# Exploring a minibinder for a PqqD family chaperone

The target is a bacterial PqqD family chaperone of lasso peptide biosynthesis.

Target sequence: MTNIGMSTQIERNSEVVEALIDGETVMMDIESGNYYGLDLIATRIWQLIEKPLSVQAICSQLLSEYDVSEEQCHQDVIDFINQMAQVRTVTIA

Starting binder: SRLRRSAFLYELDSEKAEELREVFAELAEKRGKEIARKILRAGLKKFFKERKKESPEYRRELQENADDAAAYLIKFLRRFRESFDEEEIEELLR

Computed backbone of the complex, before any changes:
């Protein structure tokens, strides 16, 4: 598992195809045969990384949109990115 | 407070996944990978749009629709693999 810091760039796995369904996301990776789903908050993070974006930039945007502490937002974003990297929906640049 | 977020992972039926992979590869060879991916995305959106009209509760069951979505996409991609109507493809990708 790769260590992730605030300056780490997060990029979508280009092989994953996704669709927005009523504020939530379904994703499909044809090569692996994996199908994924993201709820509202996870979907927002996914939308933010349409183009590569740093953890810091993701957090900054979420802090402007949600009532969460800076410390908690950083931890939650890092935890989510680790989860998505483990299942290969994002890559760490 | 905390950002509450959740995700799920589902492994598609192996036979459907293999067939979908095959049809996607053929479409990508004919139309290019970027166009094939856009067609796949459009098909995925269309499946859930049509399923929503049939059952208002389908959205709560996104995971349970996974294999049906794959089956739908196989047929959807095959149509565009074999289609000669560039206007239809252009409209889909708008």
């Amino acid at each position: 598992m790769t260590n992730i810091g605030m300056s780490t760039q997060i990029e979508r796995n280009s092989e994953v195809v996704e669709a927005l369904i009523d504020g939530e996301t379904v994703m499909m990776d044809i090569e692996s045969g994996n199908y994924y789903g993201l709820d509202l908050i996870a979907t927002r993070i996914w939308q933010l990384i349409e183009k590569p974006l740093s953890v810091q930039a993701i957090c900054s945007q979420l802090l402007s949109e949600y009532d969460v502490s800076e410390e908690q937002c950083h931890q939650d974003v890092i935890d989510f990115i680790n989860q998505m990297a483990q299942v290969r929906t994002v890559t760490i640049a | 407070s905390r950002l509450r977020r959740s995700a799920f992972l589902y492994e598609l039926d192996s036979e459907k996944a293999e067939e979908l992979r095959e049809v996607f590869a053929e479409l990508a060879e004919k139309r290019g990978k970027e166009i094939a991916r856009k067609i796949l995305r459009a098909g995925l959106k269309k499946f859930f749009k049509e399923r929503k009209k049939e059952s208002p509760e389908y959205r709560r069951e996104l995971q349970e629709n996974a294999d049906d979505a794959a089956a739908y996409l196989i047929k959807f991609l095959r149509r565009f693999r074999e289609s000669f109507d560039e206007e239809e493809i252009e409209e889909l990708l708008r």

All structures and binding effects here are predictions from modeling, not measurements.

## Ser1 to Asn, Ala7 to His

The starting binder is our first parent sequence, the design to beat. Its terminal Ser1 hydrogen-bonds to the backbone of target Asp67, while Ala7, in its strand, grazes target Leu38 and Gln83. What will larger polar residues do?

Prediction: The candidate is a poorer predicted binder. His7 hydrogen-bonds to target Gln83, but Asn1 loses its bond and binder Phe8 its side-chain contacts, perhaps outweighing the gain.

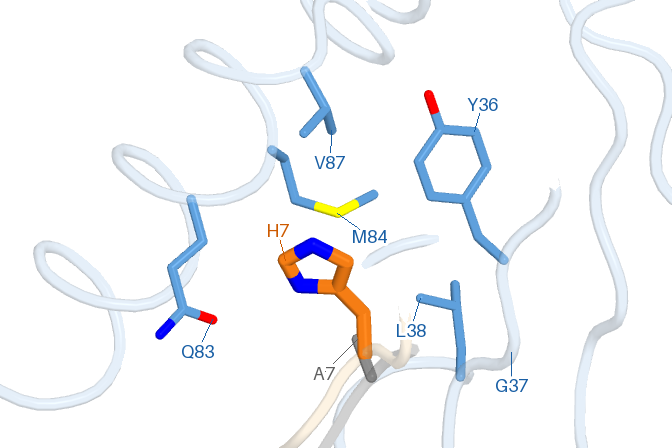
Ala7 to His near target Leu38 and Gln83, with the old side chain gray, the new one orange and target residues blue. These views use one predicted model apiece and draw its polar contacts as dashes; only those that persist from model to model count as bonds in the text.

## Ser6 to Arg, Leu27 to Ala, Ala69 to Gly

Binder loop residue Ser6 hydrogen-bonds to target Asp39; helical Leu27 and Ala69 make no lasting target contact. How much do they matter?

Prediction: The changes are predicted to be very harmful, leaving no reliable placement for the binder. Contacts cannot identify the cause, though Leu27 may support the binder's fold.

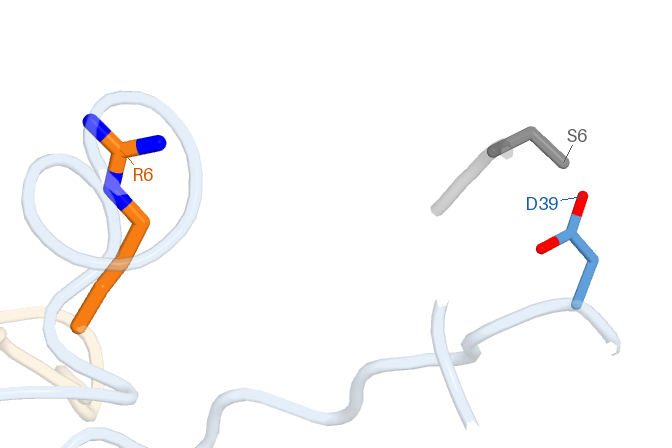
Ser6 to Arg, overlaid on the parent pose beside target Asp39.

## Leu12 to Gln, Leu20 to Gly, Leu73 to Lys

Binder Leu12, just past the strand, touches target Met28, Gly33 and Tyr35. Helical Leu20 and Leu73 meet target Ile30 and Met28, respectively. Are these leucines replaceable?

Prediction: Predicted binding is greatly reduced, and the pose becomes uncertain. Polar side chains and glycine probably cover this hydrophobic patch poorly.

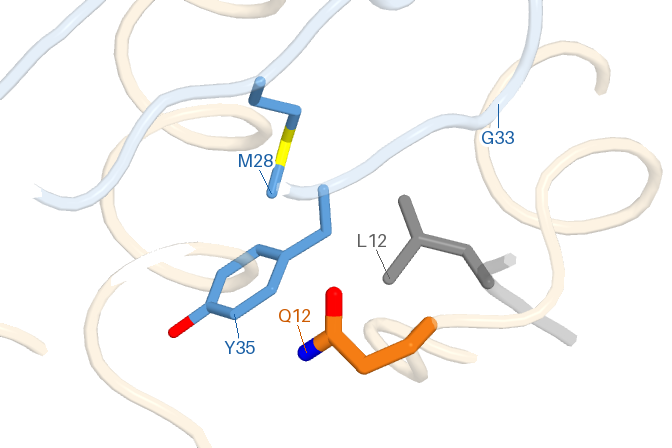
Leu12 to Gln, overlaid on the parent pose near target Met28, Gly33 and Tyr35.

## Ser1 to Asp, Arg2 to Thr, Arg5 to Lys

In the binder's opening loop, Ser1 bonds to target Asp67, Arg2 forms salt bridges with target Asp76 and Asp79, and Arg5 lies against target Ile41, Ala42 and Phe80. Can other polar residues stand in?

Prediction: This candidate scores below the parent sequence. Asp1 only brushes the target, while Thr2 and Lys5 disengage, suggesting a loosened loop.

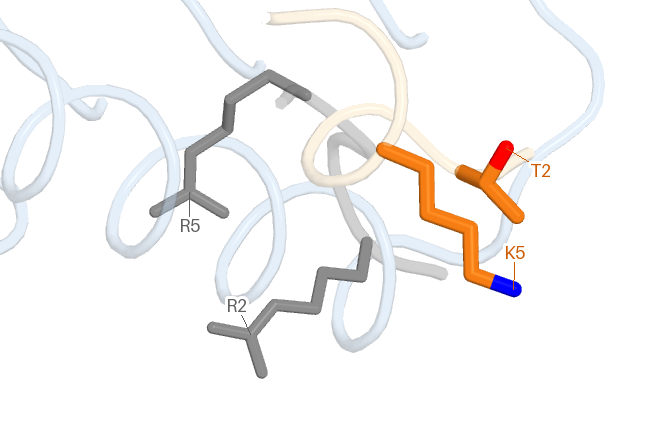
Arg5 to Lys and Arg2 to Thr, with the old binder overlaid on the new pose and no target residue close enough to draw.

## Ser6 to His, Phe8 to Thr, Leu12 to Thr

Binder Ser6 bonds to target Asp39, Phe8 lies along the target strand from Tyr35 to Gly37, and Leu12 covers target Met28 and Tyr35. What happens with polar replacements?

Prediction: Predicted binding is reduced. His6 still bonds to Asp39, and both threonines hydrogen-bond to the target backbone, but their predecessors' hydrophobic contacts vanish. Uncovering Met28 and Tyr35 at position 12 may contribute.

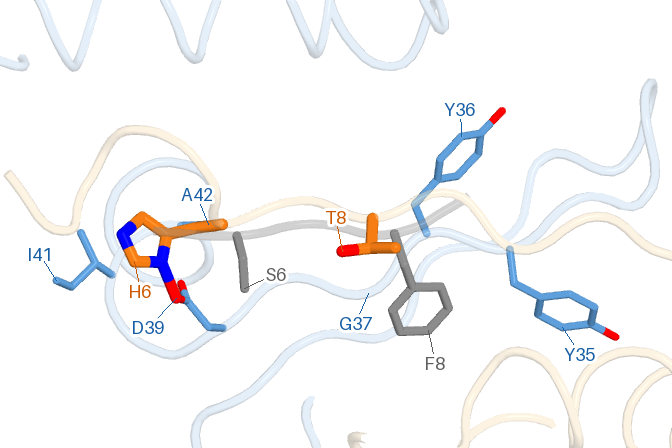
Ser6 to His and Phe8 to Thr beside target Tyr35, Tyr36, Gly37 and Asp39.

## Ser1 to Leu, Tyr10 to Met, Arg37 to Ala

Binder Ser1 bonds to target Asp67, and Tyr10 pairs with target Tyr35, strand to strand. Arg37, in the second helix, hydrogen-bonds to the target backbone from Ser14 to Val16. How do nonpolar replacements fare?

Prediction: The result is a much poorer predicted binder with a shifted pose. Leu1 finds target Ile41 and Met10 preserves the pairing, but Ala37 cannot make arginine's bonds, plausibly releasing an anchor.

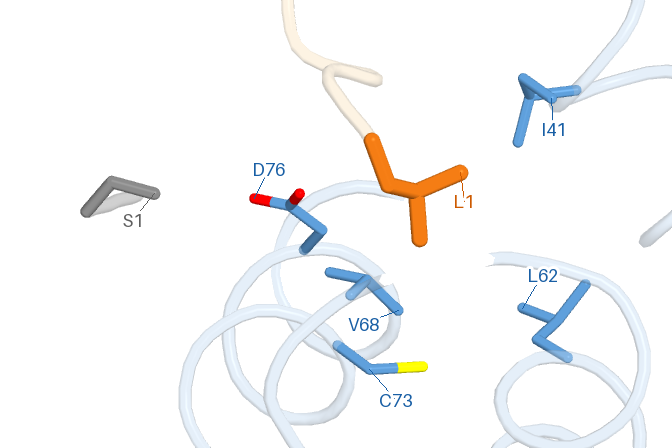
Ser1 to Leu near target Ile41, Val68 and Cys73, with the old binder overlaid on the new pose.

## Glu11 to Asp, Leu44 to Phe, Tyr58 to Phe

Binder strand residue Glu11 skims target Asn34. In the helices, Leu44 touches target Ala19 and Val26, and Tyr58 grazes target Ile21. Do related side chains make a difference?

Prediction: Predicted binding is essentially unchanged, and the parent sequence stays. Asp11 remains peripheral, Phe58 meets Ile21 and Phe44 spreads across the target sheet. Contacts lost by binder Arg5 and Leu12 may offset this.

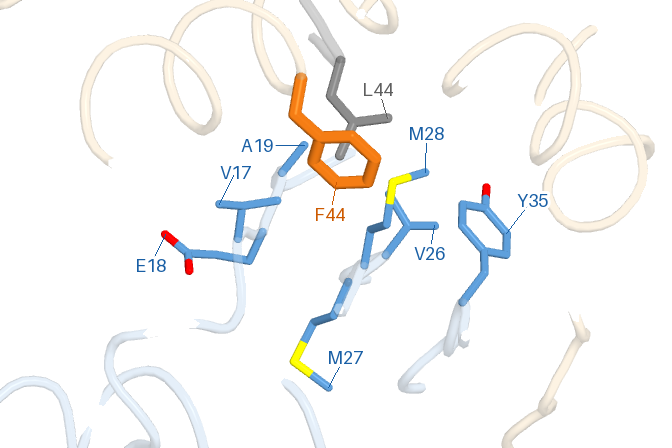
Leu44 to Phe near target Ala19, Val26, Met28 and Tyr35.

## Arg5 to Ile, Ser6 to Arg, Leu9 to Ile

Binder Arg5 rests against target Ile41, Ala42 and Phe80, Ser6 bonds to target Asp39, and strand residue Leu9 touches target Asn34 and Tyr36. What follows from moving the charge along one position?

Prediction: Predicted binding is improved, and all three changes enter the parent sequence. Ile5 additionally reaches target Ile45 and Val77, Arg6 keeps the backbone bonds to Asp39, and Ile9 adds target Val87. A branched hydrocarbon likely suits the groove between the target's helices, though no change is tested alone.

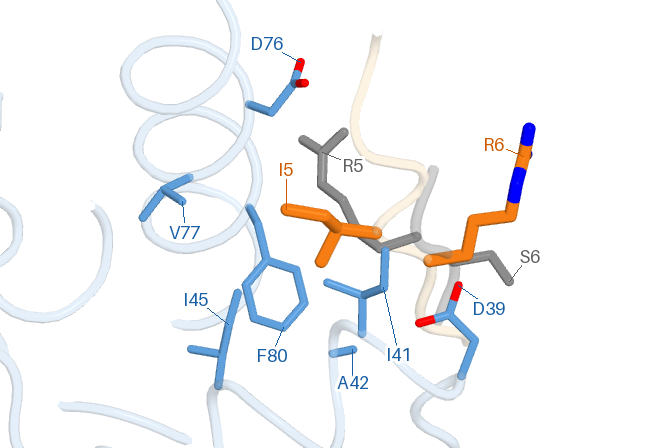
Arg5 to Ile and Ser6 to Arg beside target Asp39, Ile41, Ile45, Val77 and Phe80.

## Leu3 to Phe, Gln63 to Met

Binder loop residue Leu3 occupies a pocket including target Ile41, Tyr66 and Val68; helical Gln63 brushes target Tyr35. Does extra hydrophobic bulk matter?

Prediction: The pair is predicted to be harmless, without a gain worth keeping. Phe3 fills the same pocket but loses a backbone bond to target Asp76, while Met63 settles against Tyr35, perhaps an even trade.

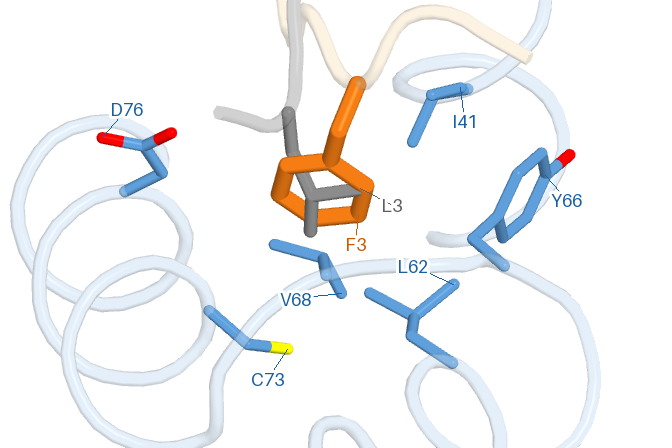
Leu3 to Phe among target Ile41, Leu62, Tyr66 and Val68.

## Arg4 to Lys, Ile5 to Ala, Phe8 to Asp

Binder loop residue Arg4 grazes target Asp39, Ile5 fills the groove, and Phe8 lies along target Tyr35 to Gly37. What does trimming them do?

Prediction: Predicted binding is about the same, so nothing is carried forward. Lys4 stays marginal, Ala5 still touches target Ile41, Ala42 and Phe80, and Asp8 retains the backbone bond to Gly37. Position 8 apparently matters more for its backbone than its ring.

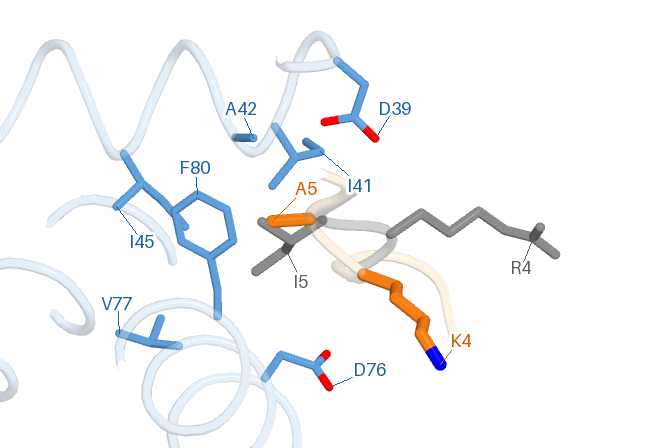
Ile5 to Ala and Arg4 to Lys near target Asp39, Ile41, Ala42 and Phe80.

## Ser1 to Trp, Ile5 to Asp, Ala17 to Tyr

Binder Ser1 skims target Val68, Ile5 sits in the groove, and first-helix Ala17 grazes target Gly33. How do two rings and an acid fit?

Prediction: The candidate scores far below the parent sequence. Trp1 takes over the pocket around Val68 and Tyr17 bonds to the backbone of target Ile30, but Asp5 disengages. A carboxylate probably suits neither the oily groove nor nearby target Asp76.

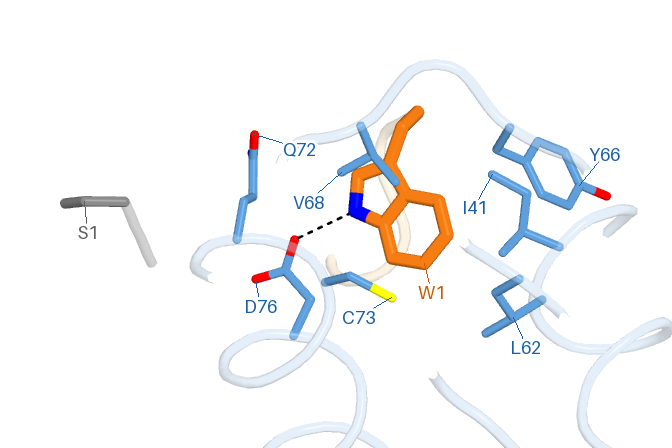
Ser1 to Trp near target Ile41, Tyr66, Val68 and Asp76, with the old binder overlaid on the new pose.

## Leu3 to Arg, Arg41 to Lys, Ala66 to Pro

Binder Leu3 fills the pocket around target Val68. In the helices, Arg41 touches target Val17 and Ala66 touches target Tyr35. Where does this combination lead?

Prediction: It is predicted to be helpful and becomes the parent sequence. Arg3 leaves the pocket, Lys41 lies against target Glu18 and Ala19, and Pro66 accepts a backbone hydrogen bond from Tyr35. Better seating on the target sheet may compensate for the vacated pocket.

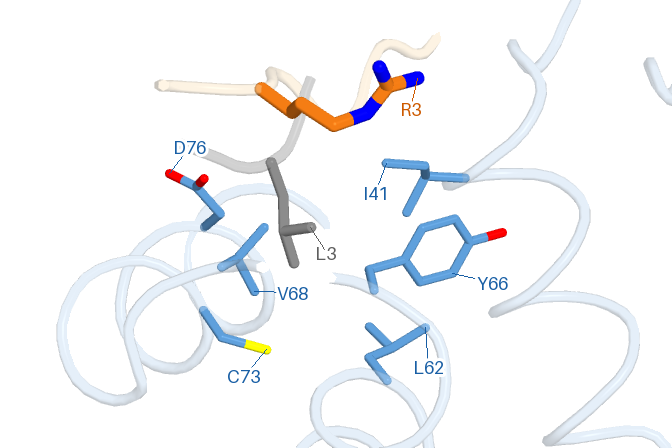
Leu3 to Arg near target Ile41, Tyr66, Val68 and Asp76.

## Phe8 to Tyr, Leu44 to Phe, Arg59 to Tyr

Binder Phe8 bonds to the backbone of target Gly37, Leu44 covers target Val26 to Met28, and third-helix Arg59 forms a salt bridge with target Glu24. Do aromatic replacements suit these sites?

Prediction: Predicted binding is sharply reduced. Tyr8 keeps its bond and Phe44 adds target Tyr35, but Tyr59 cannot pair charges with Glu24. That loss is one suspect, as Phe44 appeared in a harmless combination earlier.

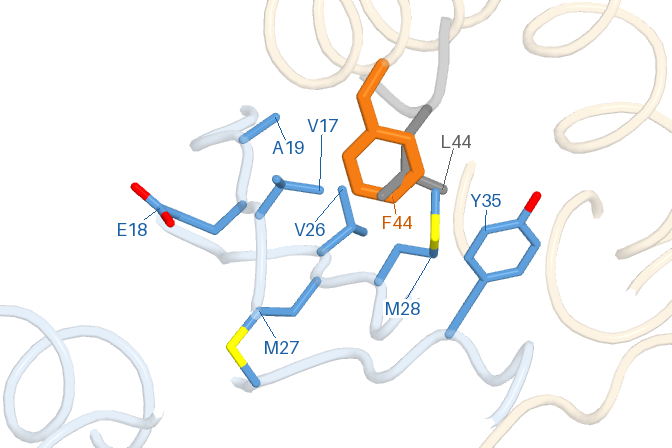
Leu44 to Phe near target Val26, Met27, Met28 and Tyr35.

## Arg6 to Ile, Phe8 to Met, Arg21 to His

Binder Arg6 and Phe8 make backbone bonds to target Asp39 and Gly37. First-helix Arg21 bonds to the backbone of target Ile30 and Glu31. Will these links persist?

Prediction: This is a far poorer predicted binder. All three replacements only skim the target, and binder Leu12 loses its bond to target Gly33, suggesting that the strand pairing frays.

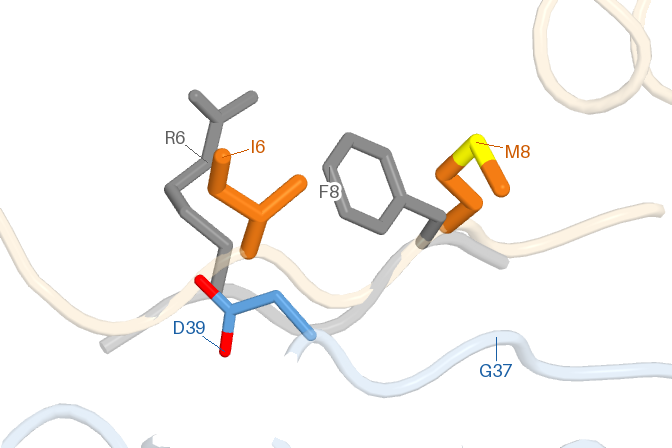
Arg6 to Ile and Phe8 to Met beside target Gly37 and Asp39.

## Arg6 to Glu, Tyr10 to Gln, Phe48 to Asp

Binder Arg6 holds target Asp39, Tyr10 pairs with target Tyr35, and second-helix Phe48 covers target Ile21, Val26 and Tyr35. How does the target receive acids and an amide?

Prediction: The changes are predicted to be strongly harmful, and the pose moves. Glu6 loses its bonds, Gln10 pairs with target Gly37 instead, and Asp48 approaches target Asp22. Charge repulsion and lost aromatic cover are likely causes.

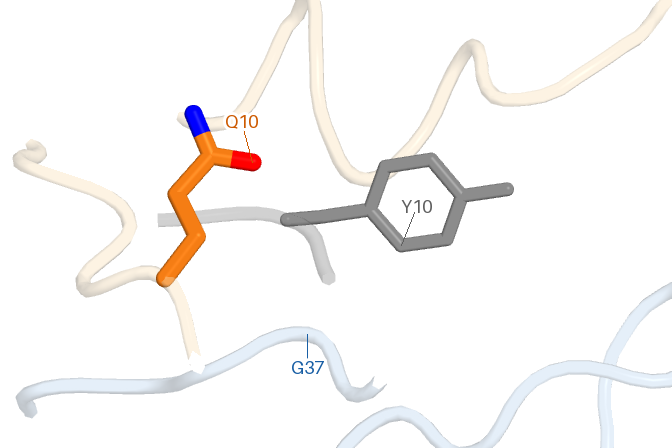
Tyr10 to Gln beside target Gly37, with the old binder overlaid on the new pose.

## Arg2 to Leu, Leu44 to Gly, Arg59 to Lys

Binder Arg2 now just brushes target Gln72, Leu44 covers target Val26 to Met28, and Arg59 pairs with target Glu24. What if the loop gains a leucine and the helix loses one?

Prediction: The candidate scores well below the parent sequence. Leu2 reaches target Ile41 and Val68, and Lys59 preserves the salt bridge, but Gly44 loses contact. Glycine probably leaves a cavity and may weaken the helix.

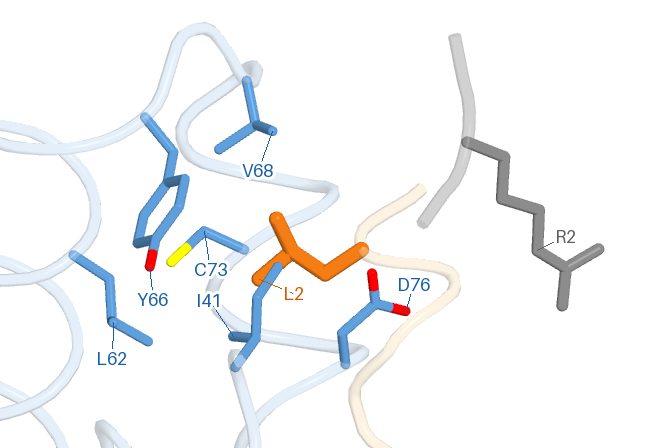
Arg2 to Leu near target Ile41, Val68 and Cys73, with the old binder overlaid on the new pose.

## Arg6 to Glu, Ala17 to Ser, Leu62 to Tyr

Binder Arg6 bonds to target Asp39, while helical Ala17 and Leu62 graze target Gly33 and Tyr35, respectively. What do an acid and two hydroxyls bring?

Prediction: Predicted binding is heavily reduced. Glu6 keeps the backbone bonds, Ser17 stays peripheral, and Tyr62 meets target Val26 and Tyr35. Repulsion between Glu6 and Asp39 could contribute, as could crowding by Tyr62.

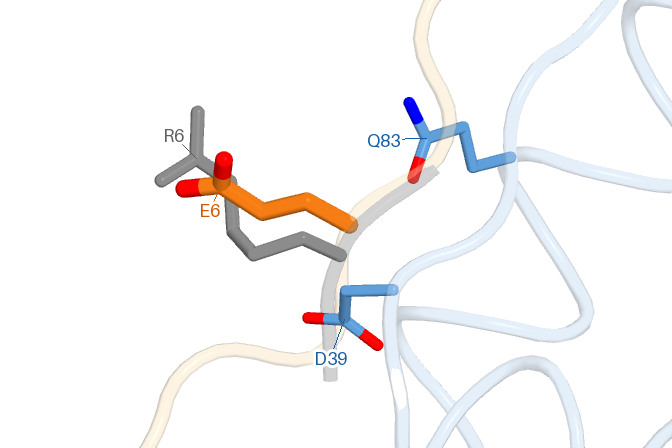
Arg6 to Glu near target Asp39 and Gln83.

## Arg4 to Leu, Ala69 to Gly

Binder Arg4 lightly touches target Asp39, and fourth-helix Ala69 rests against target Tyr35. What comes of removing a charge and a methyl group?

Prediction: This better predicted binder becomes the parent sequence. Leu4 meets target Val68 and Gln72, and its backbone bonds to target Asp76. Gly69 makes a backbone bond to Tyr35, perhaps because the ring can approach more closely. Arg6 and Gly69 have now both appeared in improved candidates, casting suspicion on Leu27 to Ala in their earlier combination.

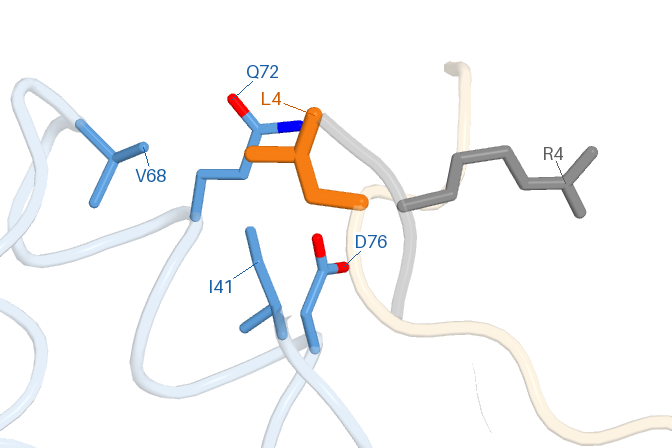
Arg4 to Leu near target Val68, Gln72 and Asp76.

## Leu44 to Phe, Phe48 to Trp, Gly69 to Leu

Binder Leu44, Phe48 and Gly69 all contact target Tyr35 from their helices. What does enlarging each one do?

Prediction: Predicted binding is greatly reduced. Phe44 and Trp48 lose Tyr35, and Leu69 touches it without the backbone bond. Together, the larger side chains probably crowd the tyrosine's niche.

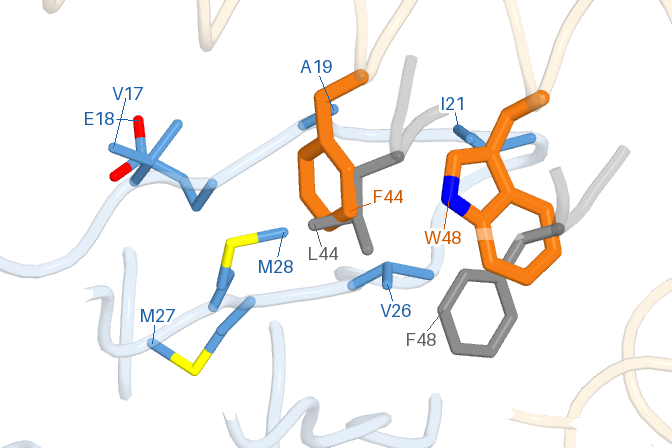
Leu44 to Phe and Phe48 to Trp near target Ala19, Ile21, Val26 and Met28.

## What this target wants from a binder

The best design carries Leu3 to Arg, Arg4 to Leu, Arg5 to Ile, Ser6 to Arg, Leu9 to Ile, Arg41 to Lys, Ala66 to Pro and Ala69 to Gly. It is a far better predicted binder than the start, with a confidently modeled interface.

Final binder: SRRLIRAFIYELDSEKAEELREVFAELAEKRGKEIARKILKAGLKKFFKERKKESPEYRRELQENPDDGAAYLIKFLRRFRESFDEEEIEELLR

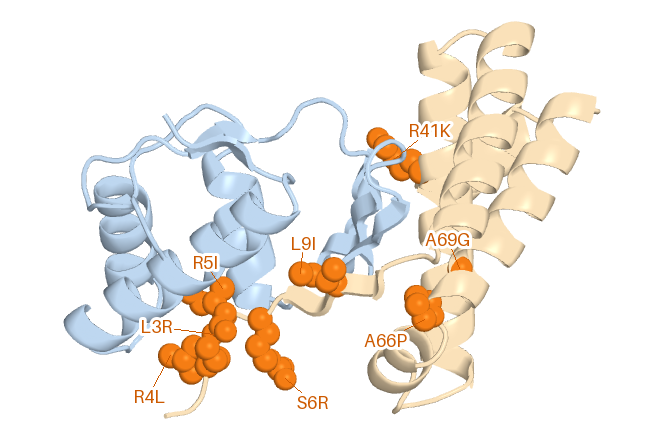
The final complex, with the target pale blue, the binder pale orange and side chains differing from the start as orange spheres.

The predictions favor backbone pairing of binder positions 6, 8 and 10 with target Asp39, Gly37 and Tyr35. Beside it, hydrophobic Leu4 and Ile5 suit the target's helical groove and its rim, although alanine at 5 appears tolerated.

On the target sheet, they favor nonpolar cover from binder Leu12, Leu20, Leu44, Phe48 and Leu73, with room for target Tyr35 to reach the backbone at binder Pro66 and Gly69. Around the edge, binder Arg6, Arg37 and Arg59 complement target Asp39, Glu15 and Glu24.

Since changes came in groups, individual roles remain inferences. The predictions argue against acids at binder positions 5, 6 and 48, stripping away the hydrophobic cover, and enlarging several residues around target Tyr35 at once.